A protein surface crowded with charges of both signs poses an awkward problem for a binder: a side chain that complements one residue may repel its neighbor, and any polar group buried at the interface needs a partner to replace the water it loses. The site considered here, on a Rap1a immunity protein domain-containing protein from Rhizobium mongolense, is such a surface, with arginines and lysines lying among acidic residues on helices and adjoining loops.

The target sequence is: MQISLLIATMFVATVSSKLPEGFSMGGTLYVDCLSSREFVRGYVTGWLEKWGRDEYLARRNLETPPFRAERMVDGAYFGQSVGMNFCLPANVSAKEIADDLCRFLKANPAAHDAAGDDLMMVWMKGRFECNGR

The starting binder is an antibody Fv: VH: DVQLQESGPSLVKPSQTLSLTCSVTGDSITSRSWSWIRKFPGNRLEYMGYVSFTGTTDYNPSLKSRISITRDTSKNQYYLDLNSVTTEDTATYYCANNDYNYWGQGTLVTVSA VL: DIVLTQSPATLSVTPGNSVSLSCRASQSVSKELHWYQQKSHESPRLLIKYASTLESGIPSRFSGSGSGTDFTLSINSVETEDFGMYFCQQDSIDNSTFGGGTKLEIK

Structure prediction before any mutation:
């Protein structure tokens, strides 16, 4: 299964409307990769900090009684929605992540039409999905 | 604390493949992106390419048809293969991290008949 | 490719004096410009990153300035260990290129 093909198909299917002025799209992030790379590093770092909090809360929710099947299914769905199933290497810096995102945007023009937050989720899932355990 | 060391042949014949190894200690190879750079006689430096922390590669367009950079995470090493070398490929070859603040000592490779 | 032109090619200086080295890019590289020192038989040593940020462990007599196309490395009160080659590098997403270098030598 080609990550690039799945990402391109998903972005074409999910991009439907403009963001309010000032928010990032994949295309504006790619321009920033070329001309204002420190902005991309800040954007990625901010997203990762928010993701870390959301992942922690989602995991704690699944660890808290009661363990009824319906609640656990709902909790697992929420966890996946906020990226609980991402796994980063222990020493990955924002610079390394931003450089990889920038190369992804160069290689995948279809991603330029996605909202930045959707782009981050799909890209992170394709690159950093946990291998279980 | 991060240390890099190049190894490989010092003499390669024209038309052969130049193969070099970079051994990394003090950090996991999967925690950073890693580059190859060479210095020609006359002090000209050339970026050759890199392998990312996820294993993706990117190459200098001038070398794209004959360069390959790979890694072996179990040995904590990454590699340079440069195909179809000529005497113009005579240079000192360096490995470095993609922040360029850790460099190997460099290895001189001479291409001659 | 983005061409980096370093000048002068050779700079002779008496220790204790200050110097400035120039790097000019053929198109804007924003602040993605880095400076290296290389002494004989040594590997390049990163001095300045992102045009003006001093790398950890580098003496404060080194400084960098500029953005876009015109960049300067300054060395205040040159010391004998500072003689050698100096290179600039741009690190754009498409490719990375180095300048031809400036040789700093004793006068």
């Amino acid at each position: 299964m080609q990550i690039s093909l799945l990402i391109a198909t998903m972005f074409v299917a999910t991009v439907s409307s403009k963001l309010p002025e000032g928010f990032s799209m994949g295309g504006t992030l790619y321009v920033d990769c070329l001309s204002s790379r420190e902005f991309v590093r800040g954007y990625v770092t901010g997203w990762l900090e928010k993701w870390g909090r959301d992942e922690y809360l989602a995991r704690r929710n699944l660890e808290t009684p009661p363990f009824r099947a319906e609640r656990m299914v709902d909790g697992a769905y929420f966890g996946q929605s906020v990226g609980m199933n991402f796994c980063l290497p222990a020493n990955v810096s924002a610079k390394e992540i931003a450089d990889d995102l920038c190369r992804f945007l160069k290689a995948n023009p279809a991603a330029h039409d996605a909202a930045g937050d959707d782009l981050m989720m799909v890209w992170m899932k394709g690159r950093f999905e946990c291998n279980g355990r | 604390d991060v240390q890099l060391q190049e190894s490989g042949p010092s003499l390669v014949k024209p038309s052969q493949t130049l193969s070099l190894t970079c051994s990394v200690t003090g950090d996991s190879i999967t925690s950073r992106s890693w580059s190859w750079i060479r210095k020609f006689p006359g002090n000209r430096l050339e970026y050759m390419g890199y392998v990312s922390f996820t294993g993706t590669t990117d190459y200098n367009p001038s070398l794209k048809s004959r360069i390959s950079i790979t890694r072996d995470t179990s040995k904590n090493q990454y590699y340079l293969d440069l195909n179809s070398v000529t005497t113009e490929d005579t240079a000192t070859y360096y490995c470095a991290n993609n922040d360029y603040n850790y460099w190997g000592q460099g290895t001189l490779v001479t291409v001659s008949a | 490719d983005i061409v980096l032109t370093q000048s002068p090619a050779t700079l002779s200086v008496t220790p204790g004096n200050s110097v400035s080295l120039s790097c000019r890019a053929s198109q804007s590289v924003s602040k993605e410009l880095h400076w290296y020192q290389q002494k004989s038989h040594e590997s390049p040593r990163l001095l300045i990153k992102y045009a003006s940020t001093l790398e950890s462990g580098i003496p404060s007599r080194f400084s960098g300035s500029g953005s876009g196309t015109d960049f300067t490395l300054s060395i205040n009160s040159v010391e004998t260990e500072d003689f050698g080659m100096y290179f600039c590098q741009q690190d754009s997403i498409d490719n990375s290129t180095f300048g031809g270098g400036t040789k700093l030598e004793i006068k």

All structures and outcomes described here are computed predictions, and none comes from an experiment. Binder residues carry the prefix H: or L: for the heavy or light chain, target residues carry none, and numbering runs sequentially along each chain. Each variant is made from the template, the best design so far, and compared with it.

The first variant combines H:S33N in CDR-H1 with L:Y50N in CDR-L2. H:S33 hydrogen-bonds to E96 through both backbone and side chain, while L:Y50 lies against R41. The result is a predicted loss, and the variant cannot be placed reliably on the target. Asparagine may disturb the serine's bonding geometry, cover the arginine less well than a ring, or both.

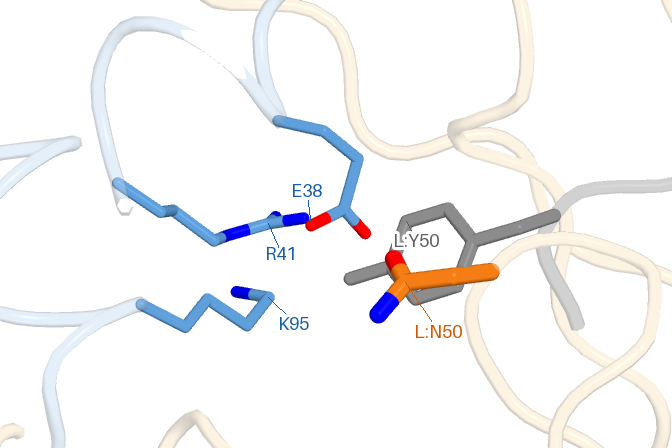
L:Y50N near E38, R41 and K95, with the old side chain in gray, the new one in orange and target residues in blue. Throughout, dashed lines are the polar contacts of just the one model drawn; the text counts only contacts that most of the models share.

L:E32D and L:D94E alter the lengths of two acidic side chains. L:E32 in CDR-L1 rests on R37 and forms a salt bridge with R41, and L:D94 in CDR-L3 pairs with K106. This variant ranks lower, with no dependable binding geometry. Since charge is conserved, reach probably matters for at least one of these carboxylates.

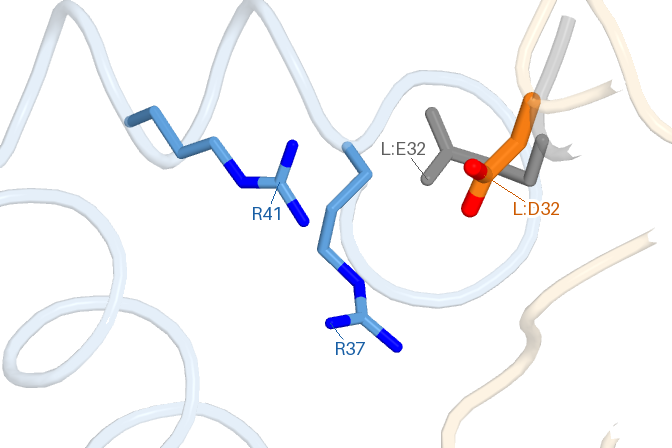
L:E32D beside target residues R37 and R41.

In CDR-L3, L:S92I replaces a serine that only grazes R37, and L:I93L reshapes a side chain lying against L34, C102 and R103. The ranking is essentially unchanged, so the template is kept. Both new residues touch L34, and the backbone of L:I92 hydrogen-bonds to R37, but position 93 gives up C102 and R103. The contacts gained and lost may simply cancel.

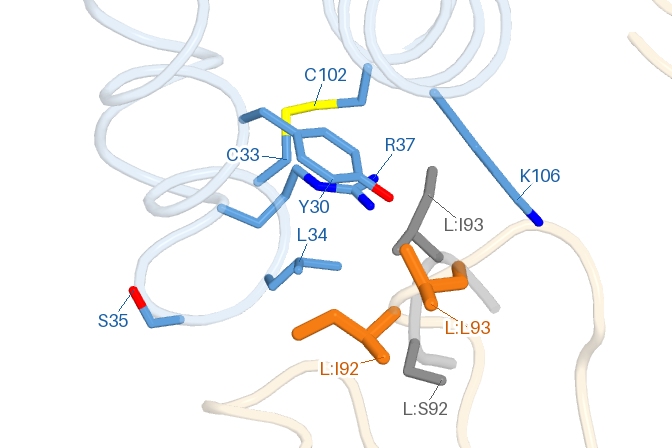
L:S92I and L:I93L with nearby target residues, including L34, R37 and C102.

H:D27Q exchanges a CDR-H1 aspartate, in only marginal contact with N91, for a longer, neutral amide. The calculation strongly disfavors it and yields no trustworthy pose. So slight a contact does not explain so large an effect, although the aspartate might support the loop's shape or contribute through its charge.

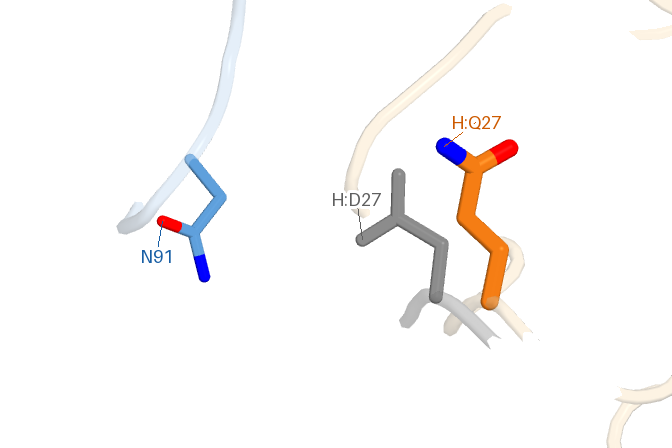
H:D27Q next to target residue N91.

H:R32P in CDR-H1 is paired with H:N98D in CDR-H3. The arginine just reaches E96, and the asparagine brushes K95 and D99. A predicted loss follows, and the arrangement of the complex becomes uncertain. Proline could distort the backbone beside H:S33, and the new carboxylate could be repelled by the target's D99, but the two effects cannot be separated.

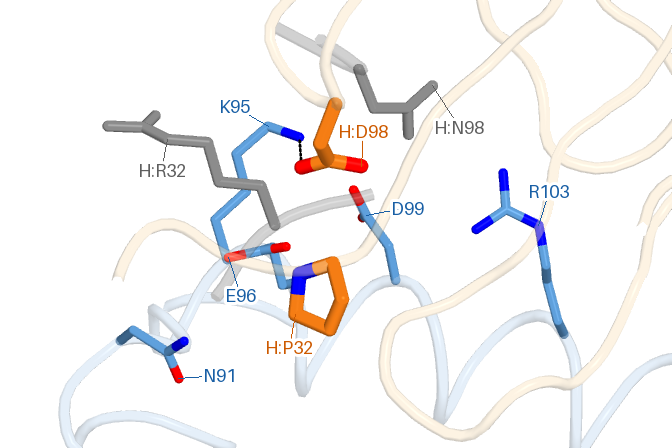
H:R32P and H:N98D with N91, K95, E96, D99 and R103 of the target.

H:Y50G removes a CDR-H2 tyrosine that lies against R103 and hydrogen-bonds to it, while H:N98E replaces the asparagine lightly touching K95 and D99. The pair ranks far lower, without a reliable pose. Glycine leaves no side chain to meet R103, and an acid again sits near the target's D99; either could contribute.

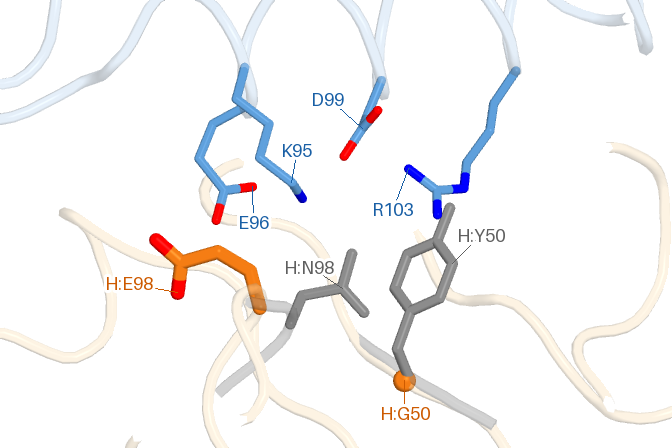
H:Y50G and H:N98E, overlaid on the template's pose, with K95, E96, D99 and R103.

Another variant keeps a ring at the position facing R103, through H:Y50W, and adds H:F53V. The phenylalanine, also in CDR-H2, spreads across P89, V92, E96, I97, D100 and F128. This combination is disfavored by the calculation, which leaves its placement unresolved. Tryptophan lacks the tyrosine hydroxyl, and valine may surrender the phenylalanine's packing without offering another interaction in return.

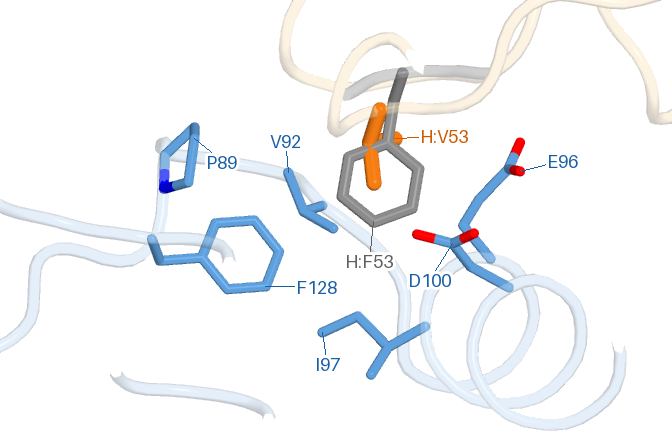
H:F53V among P89, V92, E96, I97, D100 and F128.

L:Y50F takes the hydroxyl from the ring on R41, and L:I93L again changes the residue touching L34, C102 and R103. Together they give a large predicted gain and become the template. L:F50 contacts K95 as well as R41, L:L93 settles against C102 and K106, and H:D99 acquires a hydrogen bond to S93. Nonpolar groups plausibly suit the hydrocarbon stems of these basic target residues. The earlier neutral result with L:I93L points toward the phenylalanine, but that variant also carried L:S92I, so neither substitution can be credited alone.

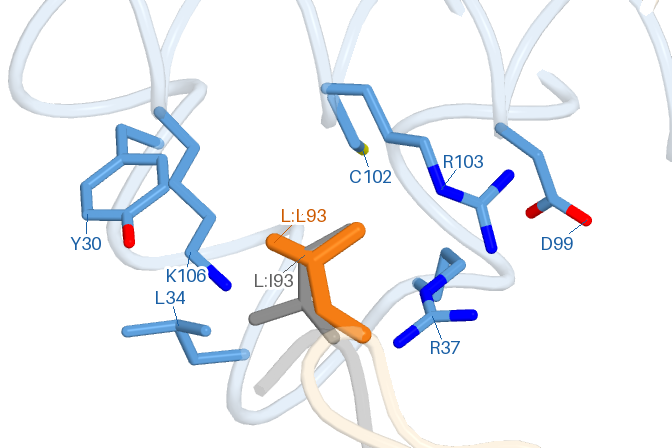
L:I93L with surrounding target residues, including L34, C102, R103 and K106.

L:L93P then puts proline in place of the leucine resting on C102 and K106. It ranks lower, and the leucine stays. The proline contacts L34 and R37 instead, which suggests that its compact ring cannot reach the same patch; it may also constrain CDR-L3 unhelpfully.

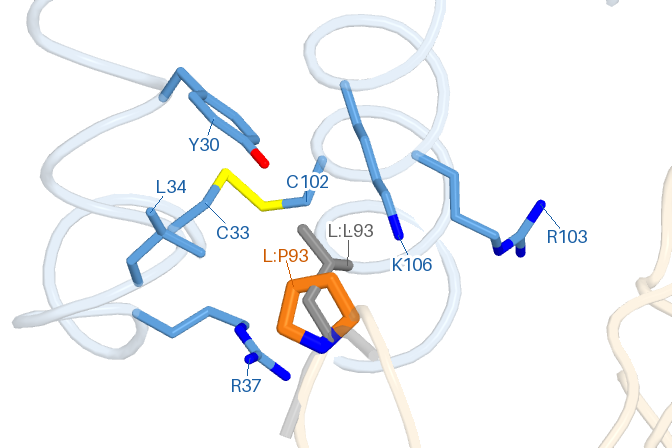
L:L93P in the vicinity of L34, R37, C102 and K106.

H:N98Y enlarges a residue whose backbone, in the current template, hydrogen-bonds to K95. The calculation favors the substitution, and it is carried forward. Tyrosine keeps the backbone bond, lies along K95, E96 and D99, and hydrogen-bonds to D99 and R103. Elsewhere, H:R32 comes to rest on N91, while H:D58 loses a salt bridge to R103. The likely advantage is a ring that covers the helix surface, tipped by a hydroxyl that can both donate and accept hydrogen bonds where opposite charges meet.

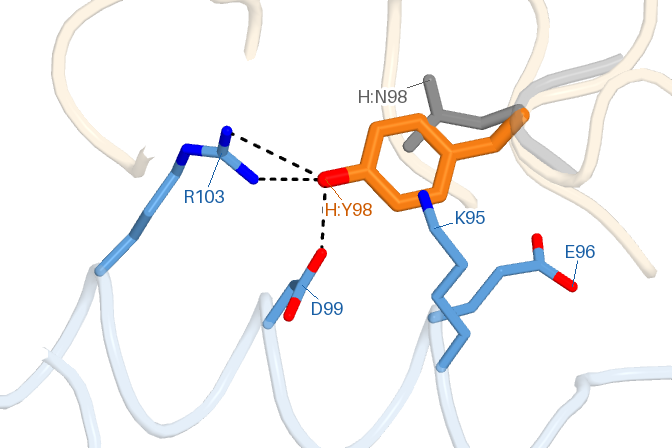
H:N98Y alongside K95, E96, D99 and R103 of the target.

L:S30T adds a methyl group to a CDR-L1 serine that sits against S35. The variant ranks about level with the template and is not adopted. Threonine makes the same contact, so the methyl apparently finds nothing further to engage.

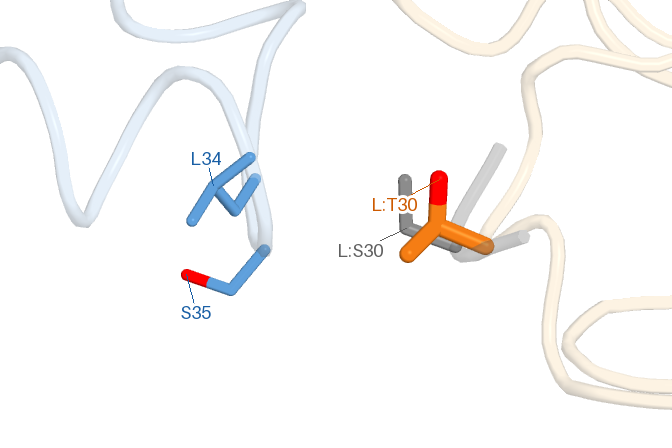
L:S30T beside L34 and S35.

H:T30V swaps a hydroxyl for a methyl in CDR-H1, where the threonine scarcely reaches P89. The calculation registers no real difference, and threonine is retained. Valine remains just as peripheral, which probably accounts for the tolerance. The salt bridge between H:D58 and R103 reappears in this model without lifting the rank.

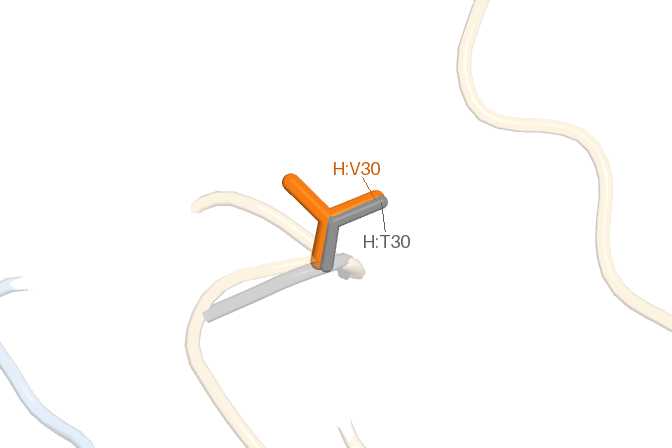
H:T30V, with no target residue close enough to be drawn.

H:D58P replaces that CDR-H2 aspartate, which in the template makes only glancing contact with R103. Neither a gain nor a loss is predicted, and the template stands. Proline lies against R103 but cannot pair with its charge, suggesting that an acid is dispensable here.

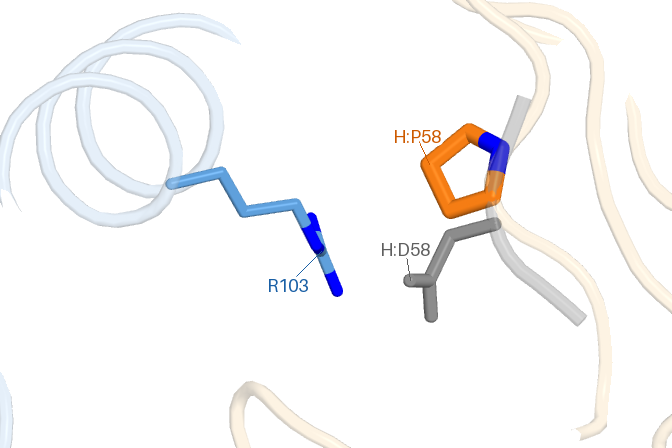
H:D58P next to target residue R103.

Also in CDR-H2, H:S52N alters a serine at the fringe of D100, and H:F53D puts an acid in place of the ring now covering V92, E96, D100 and F128. The variant ranks higher and becomes the template. H:D53 touches P89 and forms salt bridges with R127 and R133, despite lying near the like-charged E96, whereas H:N52 only skims E96 and R127.

The neighboring loops adjust as well. H:S31 gains packing and a backbone-to-backbone hydrogen bond with N91, H:D27 and H:S33 lose their packing on N91 and E96 respectively, and H:D99 is no longer close to the charge of E96. Pairing with the arginines plausibly outweighs the lost aromatic contact, although the share due to each substitution is unknown.

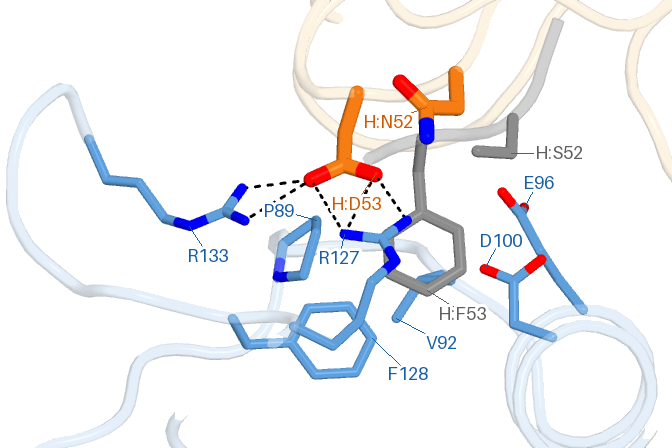
H:S52N and H:F53D with nearby target residues, including P89, E96, R127 and R133.

In CDR-H3, H:Y98N restores the original asparagine and H:D99I makes its neighbor nonpolar. The tyrosine lies along K95, E96 and D99 and hydrogen-bonds to D99 and R103, while H:D99 bonds to S93. The predicted loss is large, and no convincing pose emerges. Removing the tyrosine probably explains part of it, but earlier templates accommodate asparagine, so the loss of the polar partner for S93 may also count.

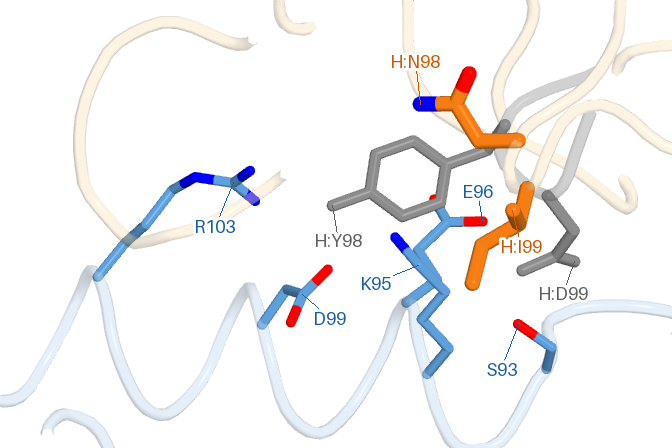
H:Y98N and H:D99I, overlaid on the template's pose, with S93, K95, E96, D99 and R103.

The best design overall carries H:S52N, H:F53D, H:N98Y, L:Y50F and L:I93L. It ranks far higher than the starting Fv, and its interface is predicted with confidence.

Its sequence is: VH: DVQLQESGPSLVKPSQTLSLTCSVTGDSITSRSWSWIRKFPGNRLEYMGYVNDTGTTDYNPSLKSRISITRDTSKNQYYLDLNSVTTEDTATYYCANYDYNYWGQGTLVTVSA VL: DIVLTQSPATLSVTPGNSVSLSCRASQSVSKELHWYQQKSHESPRLLIKFASTLESGIPSRFSGSGSGTDFTLSINSVETEDFGMYFCQQDSLDNSTFGGGTKLEIK

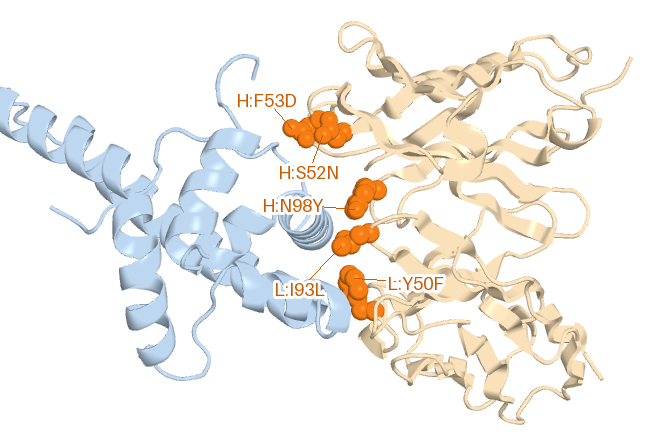
The whole final complex, with the target in pale blue, the binder in pale orange and the side chains that differ from the start as orange spheres.

Against this target, the predictions favor aromatic rings laid over long charged side chains, with acids placed to meet the surrounding basic residues. Tyrosine at H:98 bridges D99 and R103 and is the one gain traced to a single substitution. Tyrosine at H:50 also engages R103, phenylalanine at L:50 covers R41 and K95, and leucine at L:93 ends up against R37, C102 and R103. Among the acids, H:D53 pairs with R127 and R133, L:E32 with R41, L:D91 with K95 and L:D94 with K106. Small polar residues complete the interface: H:D27 bonds to N91, the backbone of H:S31 to N91 and V92, H:S33 to E96 and H:D99 to S93.

The calculations argue against glutamine at H:27 and proline at L:93. With less certainty, because the substitutions come in pairs, they also disfavor an acid at H:98, removal of the ring at H:50 or L:50, altered acid lengths at L:32 and L:94, and a nonpolar residue at H:99. The substitutions tried at H:30, L:30 and H:58 are tolerated, but bring no predicted benefit.